# Tuning a nanobody against a DUF937 protein

The target is a DUF937 domain-containing protein from an unclassified Novosphingobium, and the sequence used here may be a single domain of it.

Target sequence: MDWLTTLRRSGGINALSRQLGASPADVSAAATALLPALLAGLRQAADTLGEGDAGVQSLVDVLAELGGGQLAADVMGPGPLDTAPGVLLLDRVLGPEVARRAVLVEAERSQGLALELGERVLPALAMLVGGYITARAGGSGAEGSGGLDELGGLRDTLTPDAGDSGADRI

Starting nanobody (VHH) sequence: QVQLQESGGGLVQAGGSLRLSCAGSGRITNNFMFAWFRQAPGKEREFVSSIRLSDSSTVYRDSVKGRFTIARDNAANAVYLQMNSLKPEDTAVYYCAAVDLSTREGYWGQGTQVTVSS

Backbone model:
Amino acid sequence: MDWLTTLRRSGGINALSRQLGASPADVSAAATALLPALLAGLRQAADTLGEGDAGVQSLVDVLAELGGGQLAADVMGPGPLDTAPGVLLLDRVLGPEVARRAVLVEAERSQGLALELGERVLPALAMLVGGYITARAGGSGAEGSGGLDELGGLRDTLTPDAGDSGADRI
Amino acid sequence: QVQLQESGGGLVQAGGSLRLSCAGSGRITNNFMFAWFRQAPGKEREFVSSIRLSDSSTVYRDSVKGRFTIARDNAANAVYLQMNSLKPEDTAVYYCAAVDLSTREGYWGQGTQVTVSS
């Protein structure tokens, strides 16, 4: 699954730009730099919570506890955005503050992402991604069940392309 | 079971310099990143600087660029923060932190007070 394309088509990049006061180009570059580590963190969190689809379901349950689809809805809404749920999400999937800082430092080193822009983008981006994951697992609410087939598809969206060693890039 | 110990804090006049040290003990490898954070009274803790041990690459918060330098002691598991041209707004408790980038396990020191008088 191409997360950047999904965020762009859904209006997520534009919503982040509006909420953060940064240009869409800057937000898109930030998302490009940060998505690999965020997705790897989500995948690792799922793996820690359980094997295969059970782990993915447990991750979805954690995301639902943090706000579920409302996480993304808040980013897409009029604002002002409260990113506290995004910080809590990052605590669960990337680890303590120093580990989250390591992600931002690597994005600055490898992609030139300004440290202060990354600090602002990452929690809001986490809310968008977490909200979209929760919505997909629930089948857009009442009719979604998060059944085994849907969890398998969701697990695939967290997996990087073949040949990517990003599992240790956090 | 990594432990971090800061030293070198104190009182200094504006325009002065201090050098903070962070000595690490336990199993520290080149997969570690060390960082300095600071927390002023009534404010949230904020990132100051970091150094990645594998390649010695450094990152600085914009407000300290050109004034602060983080460096590694090659003979020890230690890092330093050289702070020059200090300003009253640099007054804070400074914390050393480290993360094992392979496991994401993080470690914190106890903090050392830096006070810059005008």
């Amino acid at each position: 699954m191409d997360w950047l394309t999904t965020l762009r088509r859904s209006g997520g990049i534009n919503a982040l730009s509006r909420q953060l006061g940064a240009s869409p180009a800057d937000v898109s570059a930030a998302a490009t730099a940060l998505l690999p580590a965020l997705l790897a963190g989500l995948r690792q969190a799922a793996d820690t919570l359980g094997e295969g689809d059970a782990g993915v379901q447990s991750l979805v349950d954690v995301l639902a506890e943090l706000g579920g689809g409302q996480l993304a809805a808040d980013v897409m809404g009029p604002g002002p955005l409260d990113t506290a749920p995004g910080v809590l999400l990052l605590d669960r999937v990337l680890g303590p503050e120093v580990a989250r800082r390591a992600v931002l430092v690597e994005a600055e080193r490898s992609q030139g992402l300004a440290l202060e822009l990354g600090e602002r983008v990452l929690p809001a981006l986490a809310m968008l991604v977490g909200g979209y994951i929760t919505a997909r697992a629930g089948g857009s609410g009442a009719e979604g069940s998060g059944g085994l087939d849907e969890l398998g598809g969701l697990r695939d969206t967290l997996t990087p392309d073949a040949g990517d060693s990003g599992a240790d890039r956090i | 079971q990594v432990q971090l110990q800061e030293s070198g804090g104190g009182l200094v006049q504006a325009g002065g310099s201090l050098r903070l040290s962070c000595a690490g003990s336990g199993r520290i490898t080149n997969n570690f990143m060390f960082a300095w954070f600071r927390q002023a009274p009534g404010k949230e803790r904020e990132f100051v600087s970091s150094i990645r041990l594998s390649d010695s690459s450094t990152v600085y918060r914009d407000s300290v660029k050109g004034r602060f330098t983080i460096a590694r002691d090659n003979a020890a598991n230690a890092v330093y923060l050289q702070m020059n041209s200090l300003k009253p707004e640099d007054t804070a408790v400074y914390y050393c932190a480290a993360v094992d980038l392979s496991t994401r396990e993080g470690y914190w020191g106890q903090g050392t007070q830096v006070t810059v008088s005008s």

The site is mostly helical. Hydrophobic target residues, including L94, V98, A99, A102, V105 and L115, lie among charged ones such as E97, R101, E106, R109 and E116. Numbering runs sequentially along each chain and follows no antibody scheme.

In the starting design, the binder's CDR3 residues A97 and V99 rest against target V98, while its R104 hydrogen-bonds to target Q44 and the backbone of V93. Binder M33, F37, F47 and V59 cover the surface around target R101 and V105. Salt bridges join binder R45 to target E97 and binder R52 to target E106.

All structures and outcomes here are computed predictions, with no affinity measurements behind them. Each step makes a script-chosen change to the best design so far and is compared with that design.

## Step 1: S56D

What happens when a serine in the binder's CDR2 becomes a negatively charged aspartate?

Result: S56D is predicted to be tolerated, scoring about level with the starting design. Neither side chain keeps a steady contact with the target, so the new charge probably has little to attract or repel. The change is not kept.

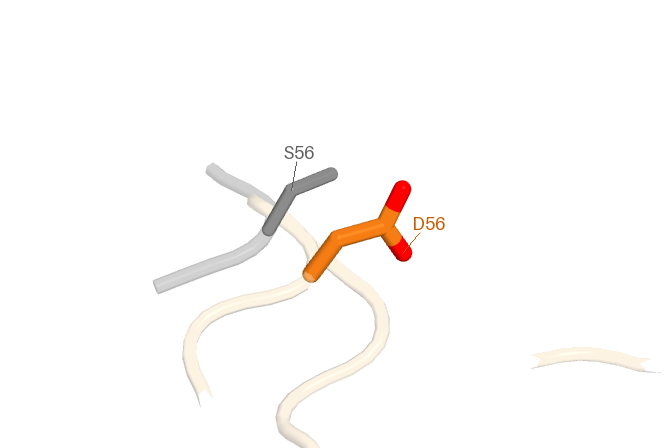
Close-up of S56D, with the old side chain gray and the new one orange; target residues, blue in these close-ups, are too distant to be drawn here. Only one of the repeated predictions is pictured each time, with dashes for its possible hydrogen bonds; a bond that most other predictions lack is treated as absent in the text.

## Step 2: S57A

Does it matter if the next CDR2 serine loses its hydroxyl group?

Result: S57A makes no real difference to predicted binding. Serine and alanine both only graze target R109, which suggests that the hydroxyl does little at the interface. The binder keeps S57.

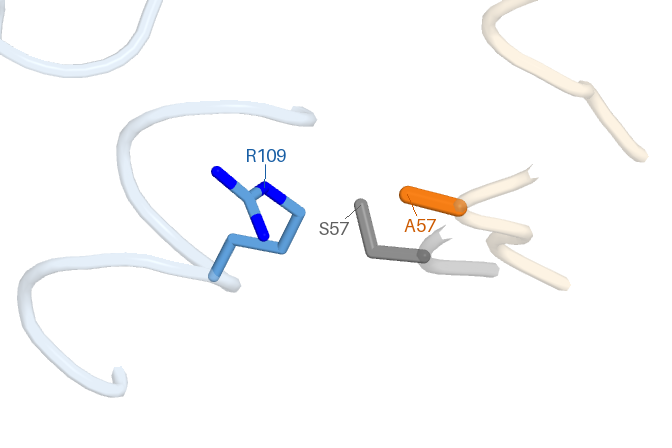
S57A is shown with target R109.

## Step 3: D55Y

How does the design fare when a CDR2 aspartate gives way to a large, neutral tyrosine?

Result: D55Y scores about the same as the starting design. The aspartate brushes target R109, and the tyrosine has no lasting contact. Opposite charges attract, but this pairing appears too marginal to be missed. D55 stays.

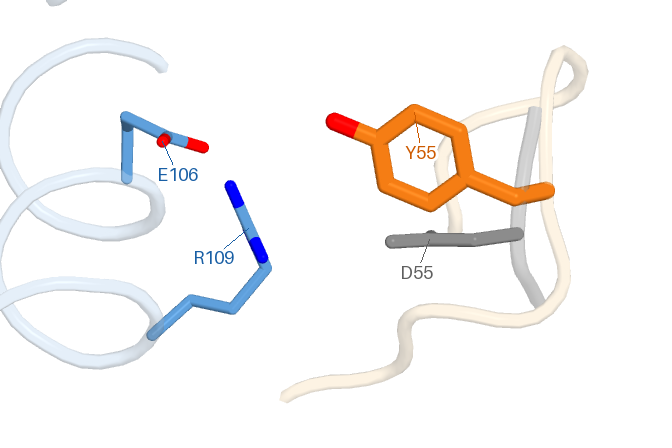
D55Y is shown with target E106 and R109.

## Step 4: D100N

What follows from turning a CDR3 aspartate into asparagine, similar in shape but uncharged?

Result: D100N is predicted to strengthen binding. Neither residue touches the target consistently, so the contacts do not explain the gain. Removing a negative charge might suit a site with several glutamates, or might alter how the loop sits, but both ideas are conjecture. D100N is carried forward in the best design so far.

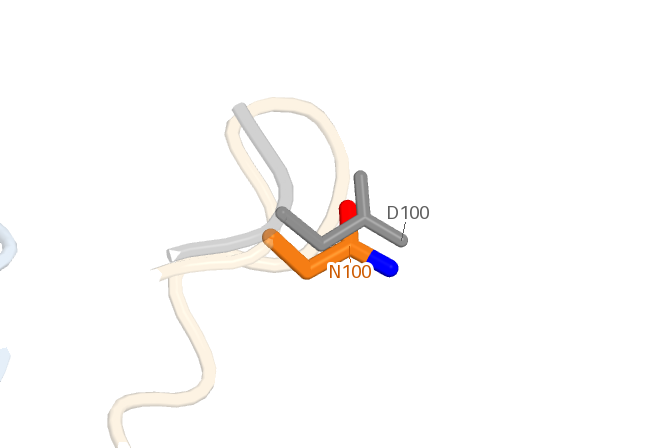
D100N is shown, with no target residue near enough to draw.

## Step 5: V99A

What if the binder's V99, also in CDR3, is trimmed to alanine?

Result: The change is predicted to be damaging. Valine lies against target V98 and A99, and alanine still reaches both. With two fewer methyl groups, however, it probably fills the space less completely and buries less hydrophobic surface. Valine is retained.

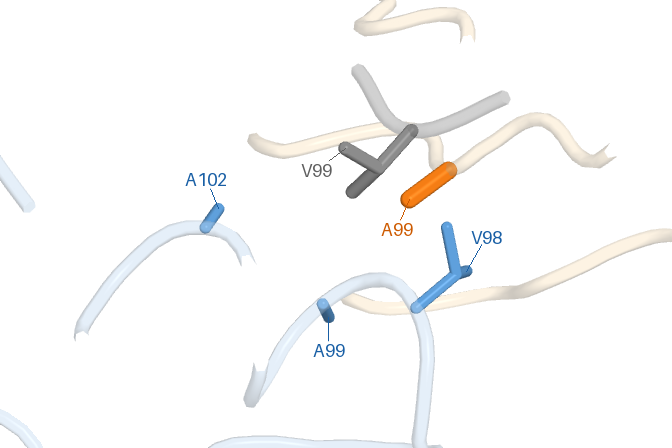
Binder V99A is shown with target V98, A99 and A102.

## Step 6: R104K

How does lysine compare with arginine at position 104 of CDR3?

Result: R104K is predicted to be tolerated, with no clear gain or loss. Arginine hydrogen-bonds to the backbone of target V93 and leans on L94, whereas lysine only skims target L94, P96 and A99. Since the design holds up without that hydrogen bond, something the two share, such as a positive charge on a long flexible chain, may matter more. The binder keeps R104.

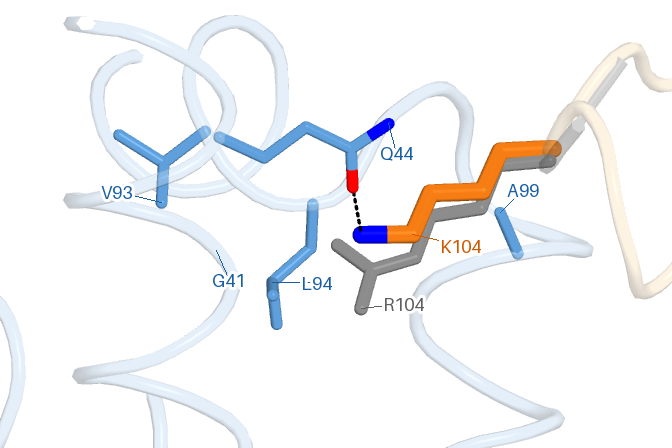
R104K is shown with target G41, Q44, V93, L94 and A99.

## Step 7: V99I

What does one extra carbon do at the binder's position 99 in CDR3?

Result: V99I scores below the best design so far. Isoleucine meets target V98 and A99 just as valine does, so the partners alone do not account for the loss. With both a smaller and a larger side chain doing worse, the likely explanation is a snug space that matches valine. The change is dropped.

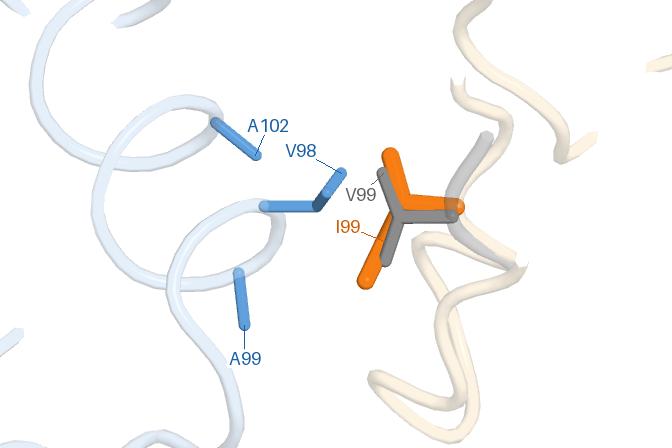
Binder V99I is shown with target V98, A99 and A102.

## Step 8: R104M

What happens when the CDR3 arginine becomes methionine, which is long and flexible but neutral?

Result: R104M is predicted to weaken binding greatly. With arginine, the binder engages the backbone of target V93 and rests on L94. With methionine, it cannot be placed reliably on the target, so there are no new contacts to read. The contrast with lysine suggests that this position needs a charged, hydrogen-bond-donating tip. R104 stays.

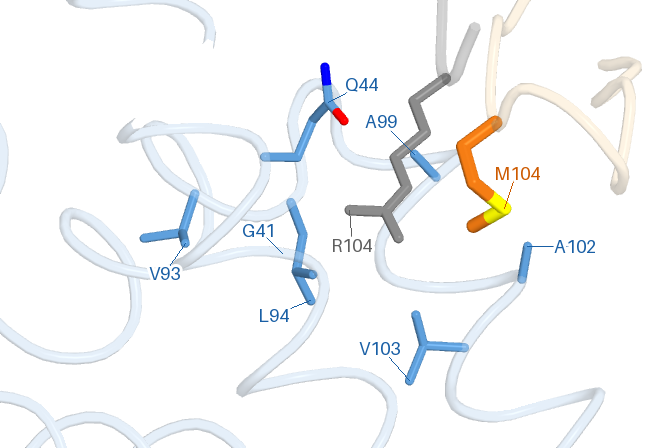
R104M is shown with target G41, Q44, V93, L94, A99, A102 and V103.

## Step 9: V59A

How does shortening a valine to alanine play out in CDR2?

Result: V59A scores far above the best design so far. Both side chains sit against target V105. Elsewhere, the binder's CDR1 residue M33 loses its contact with target V105 and gains one with R101. The smaller side chain may let the nanobody settle more comfortably against the helix. The same substitution is predicted to be damaging at binder position 99, so its effect depends on the surroundings. V59A is carried forward with D100N.

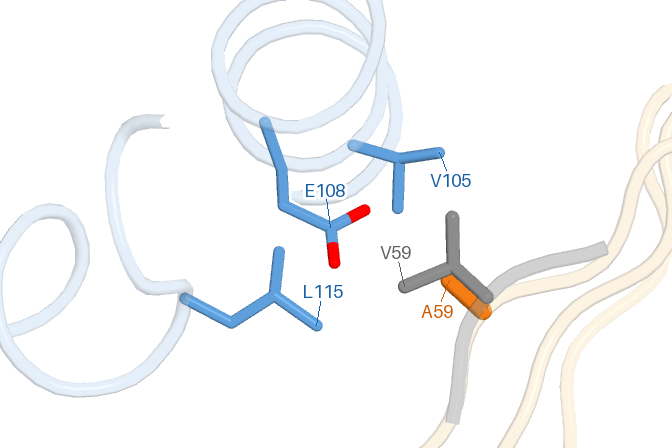
V59A is shown with target V105, E108 and L115.

## Step 10: G106Q

What comes of replacing a CDR3 glycine with the longer, polar glutamine?

Result: G106Q is predicted to be advantageous. Glycine hardly reaches target P96 and V98. Glutamine presses against both and hydrogen-bonds to the backbone of target E97 and V98. Backbone groups at the start of a helix often lack partners, so an amide plausibly suits this spot.

The framework contacts shift too. Binder R61 gains a salt bridge with target E116, and binder W108 picks up a contact with target V98 as binder F37 loses its own. These shifts may contribute to the gain. The best design so far now carries V59A/D100N/G106Q.

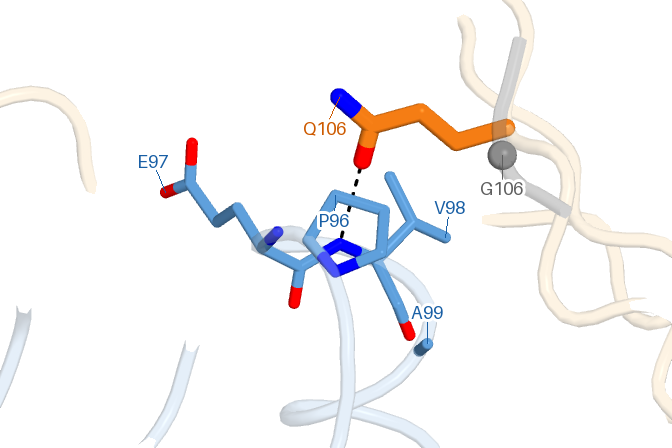
Binder G106Q is shown with target P96, E97, V98 and A99.

## Step 11: A98V

What is the effect of enlarging the binder's A98, in CDR3, to valine?

Result: Predicted binding is essentially unchanged. Either residue makes only glancing contact with target V98, so the added bulk seems to contribute little. Binder F37 regains its contact with target V98, without evident benefit. The alanine remains.

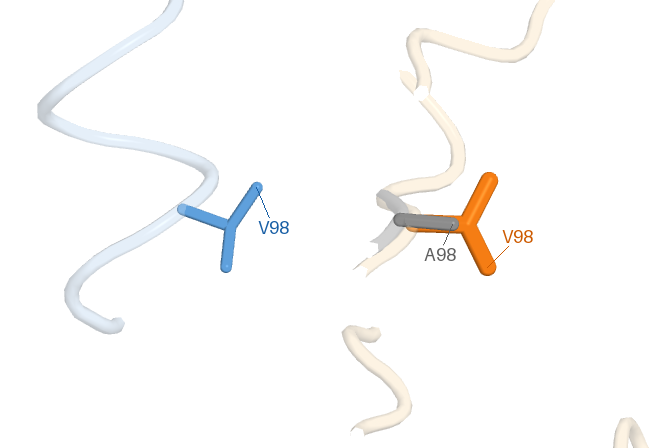
Binder A98V is shown with target V98.

## Step 12: S50R

What if the small S50 in CDR2 becomes a long, positively charged arginine?

Result: S50R is predicted to be severely damaging. Serine lightly touches target V105, and the arginine variant yields no dependable model of the complex. There may be too little room for it against the helix, and burying a charge beside a hydrophobic residue is usually costly. The change is discarded.

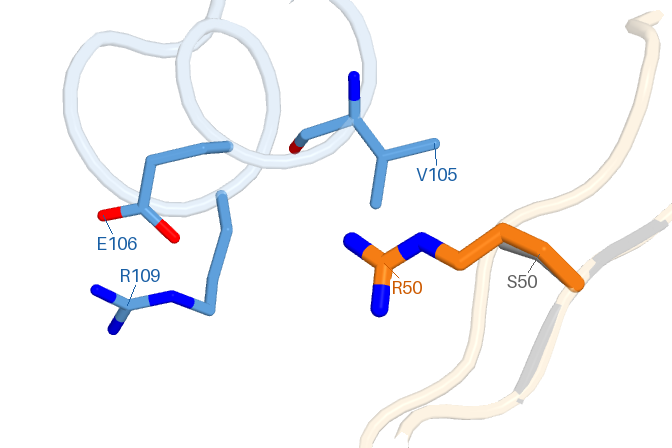
S50R, laid onto the earlier design's pose, is shown with target V105, E106 and R109.

## Step 13: R52Y

How does the design respond when a CDR2 arginine is exchanged for tyrosine?

Result: R52Y scores on a par with the best design so far. Arginine forms a salt bridge with target E106 but also sits near the like-charged R109. Tyrosine gives up both the attraction and the repulsion, and lies against target V105 and R109. Meanwhile, binder D55 gains a salt bridge with target R109, and binder D62 comes into contact with target E116. The gains and losses appear to cancel, and R52 is retained.

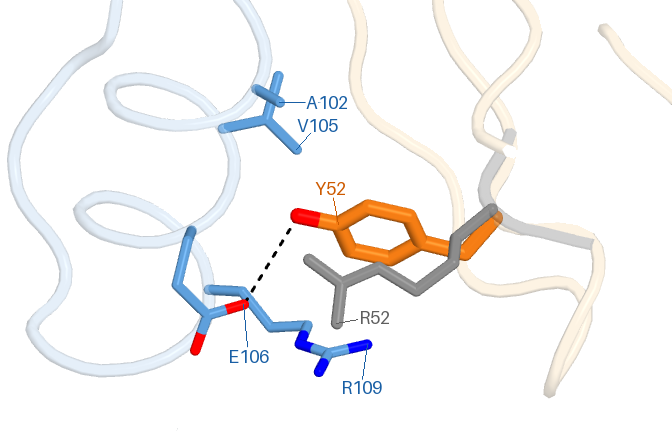
R52Y is shown with target A102, V105, E106 and R109.

## Step 14: S50K

What does lysine, slimmer than arginine, do at position 50 of CDR2?

Result: S50K is predicted to weaken binding sharply. The serine only just reaches target V105, and with lysine no trustworthy binding arrangement emerges. Both replacements tried here are long and positive, so size, charge or both could be responsible. S50 stays.

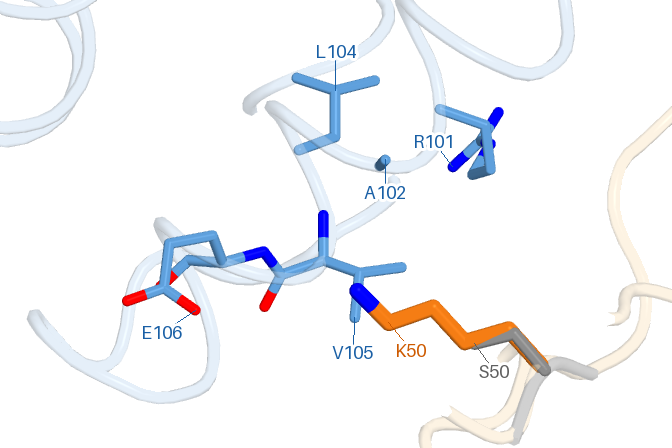
S50K, laid onto the earlier design's pose, is shown with target R101, A102, L104, V105 and E106.

## Step 15: R104Y

What happens with an aromatic tyrosine at position 104 of CDR3?

Result: R104Y scores far below the best design so far. In that design, arginine hydrogen-bonds to target Q44 and the backbone of V93 and L94, while lying against L94 and A99. The tyrosine variant's placement is too uncertain to assign contacts. Tyrosine can donate a hydrogen bond, but it is rigid and, like methionine, uncharged, which supports the inference that a flexible, positive side chain belongs here. R104 is kept.

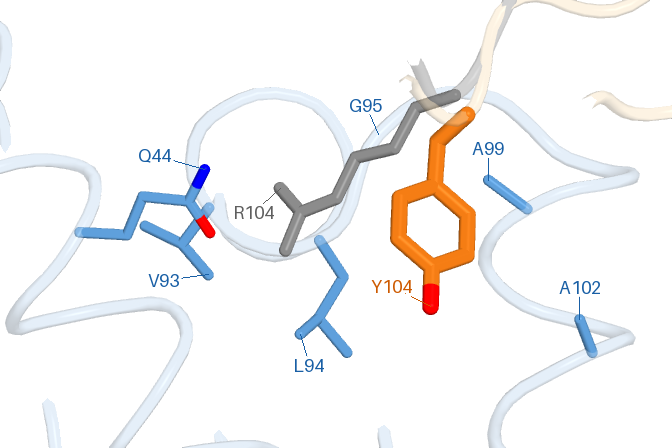
R104Y, laid onto the earlier design's pose, is shown with target Q44, V93, L94, G95, A99 and A102.

## The final design

The best design overall carries V59A/D100N/G106Q. It scores far above the starting design, and its interface is predicted with confidence.

Final sequence: QVQLQESGGGLVQAGGSLRLSCAGSGRITNNFMFAWFRQAPGKEREFVSSIRLSDSSTAYRDSVKGRFTIARDNAANAVYLQMNSLKPEDTAVYYCAAVNLSTREQYWGQGTQVTVSS

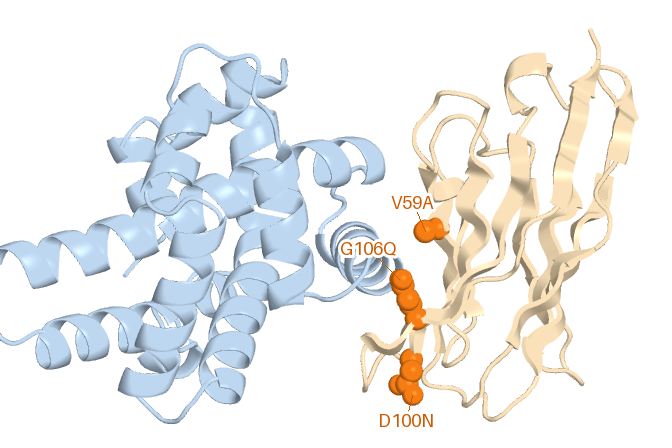
The whole final complex is shown with the target pale blue, the binder pale orange and the side chains changed by V59A/D100N/G106Q as orange spheres.

## What this target wants from a binder

The predictions favor close hydrophobic packing along the target helix from E97 to V105, supplied by binder M33, F37, F47, A59, A97, V99 and W108. Around this core, binder R45, R52, R61 and K65 form salt bridges with target E97, E106, E116 and E108, respectively. Of these charged positions only 52 is varied, and tyrosine serves about as well there.

Side-chain size needs matching to each spot: the predictions prefer alanine to valine at binder position 59, against target V105, and valine to alanine or isoleucine at binder position 99. CDR3 also benefits from polar groups that reach the target backbone, with glutamine favored over glycine at 106. Position 104 appears to need a long, positive side chain, either arginine or lysine. Asparagine is favored over aspartate at 100, though no direct contact explains why.

The changes to avoid most are arginine or lysine at binder position 50 and methionine or tyrosine at 104. Binder positions 55, 56, 57 and 98 have little contact with the target, and the changes tried there leave predicted binding about the same.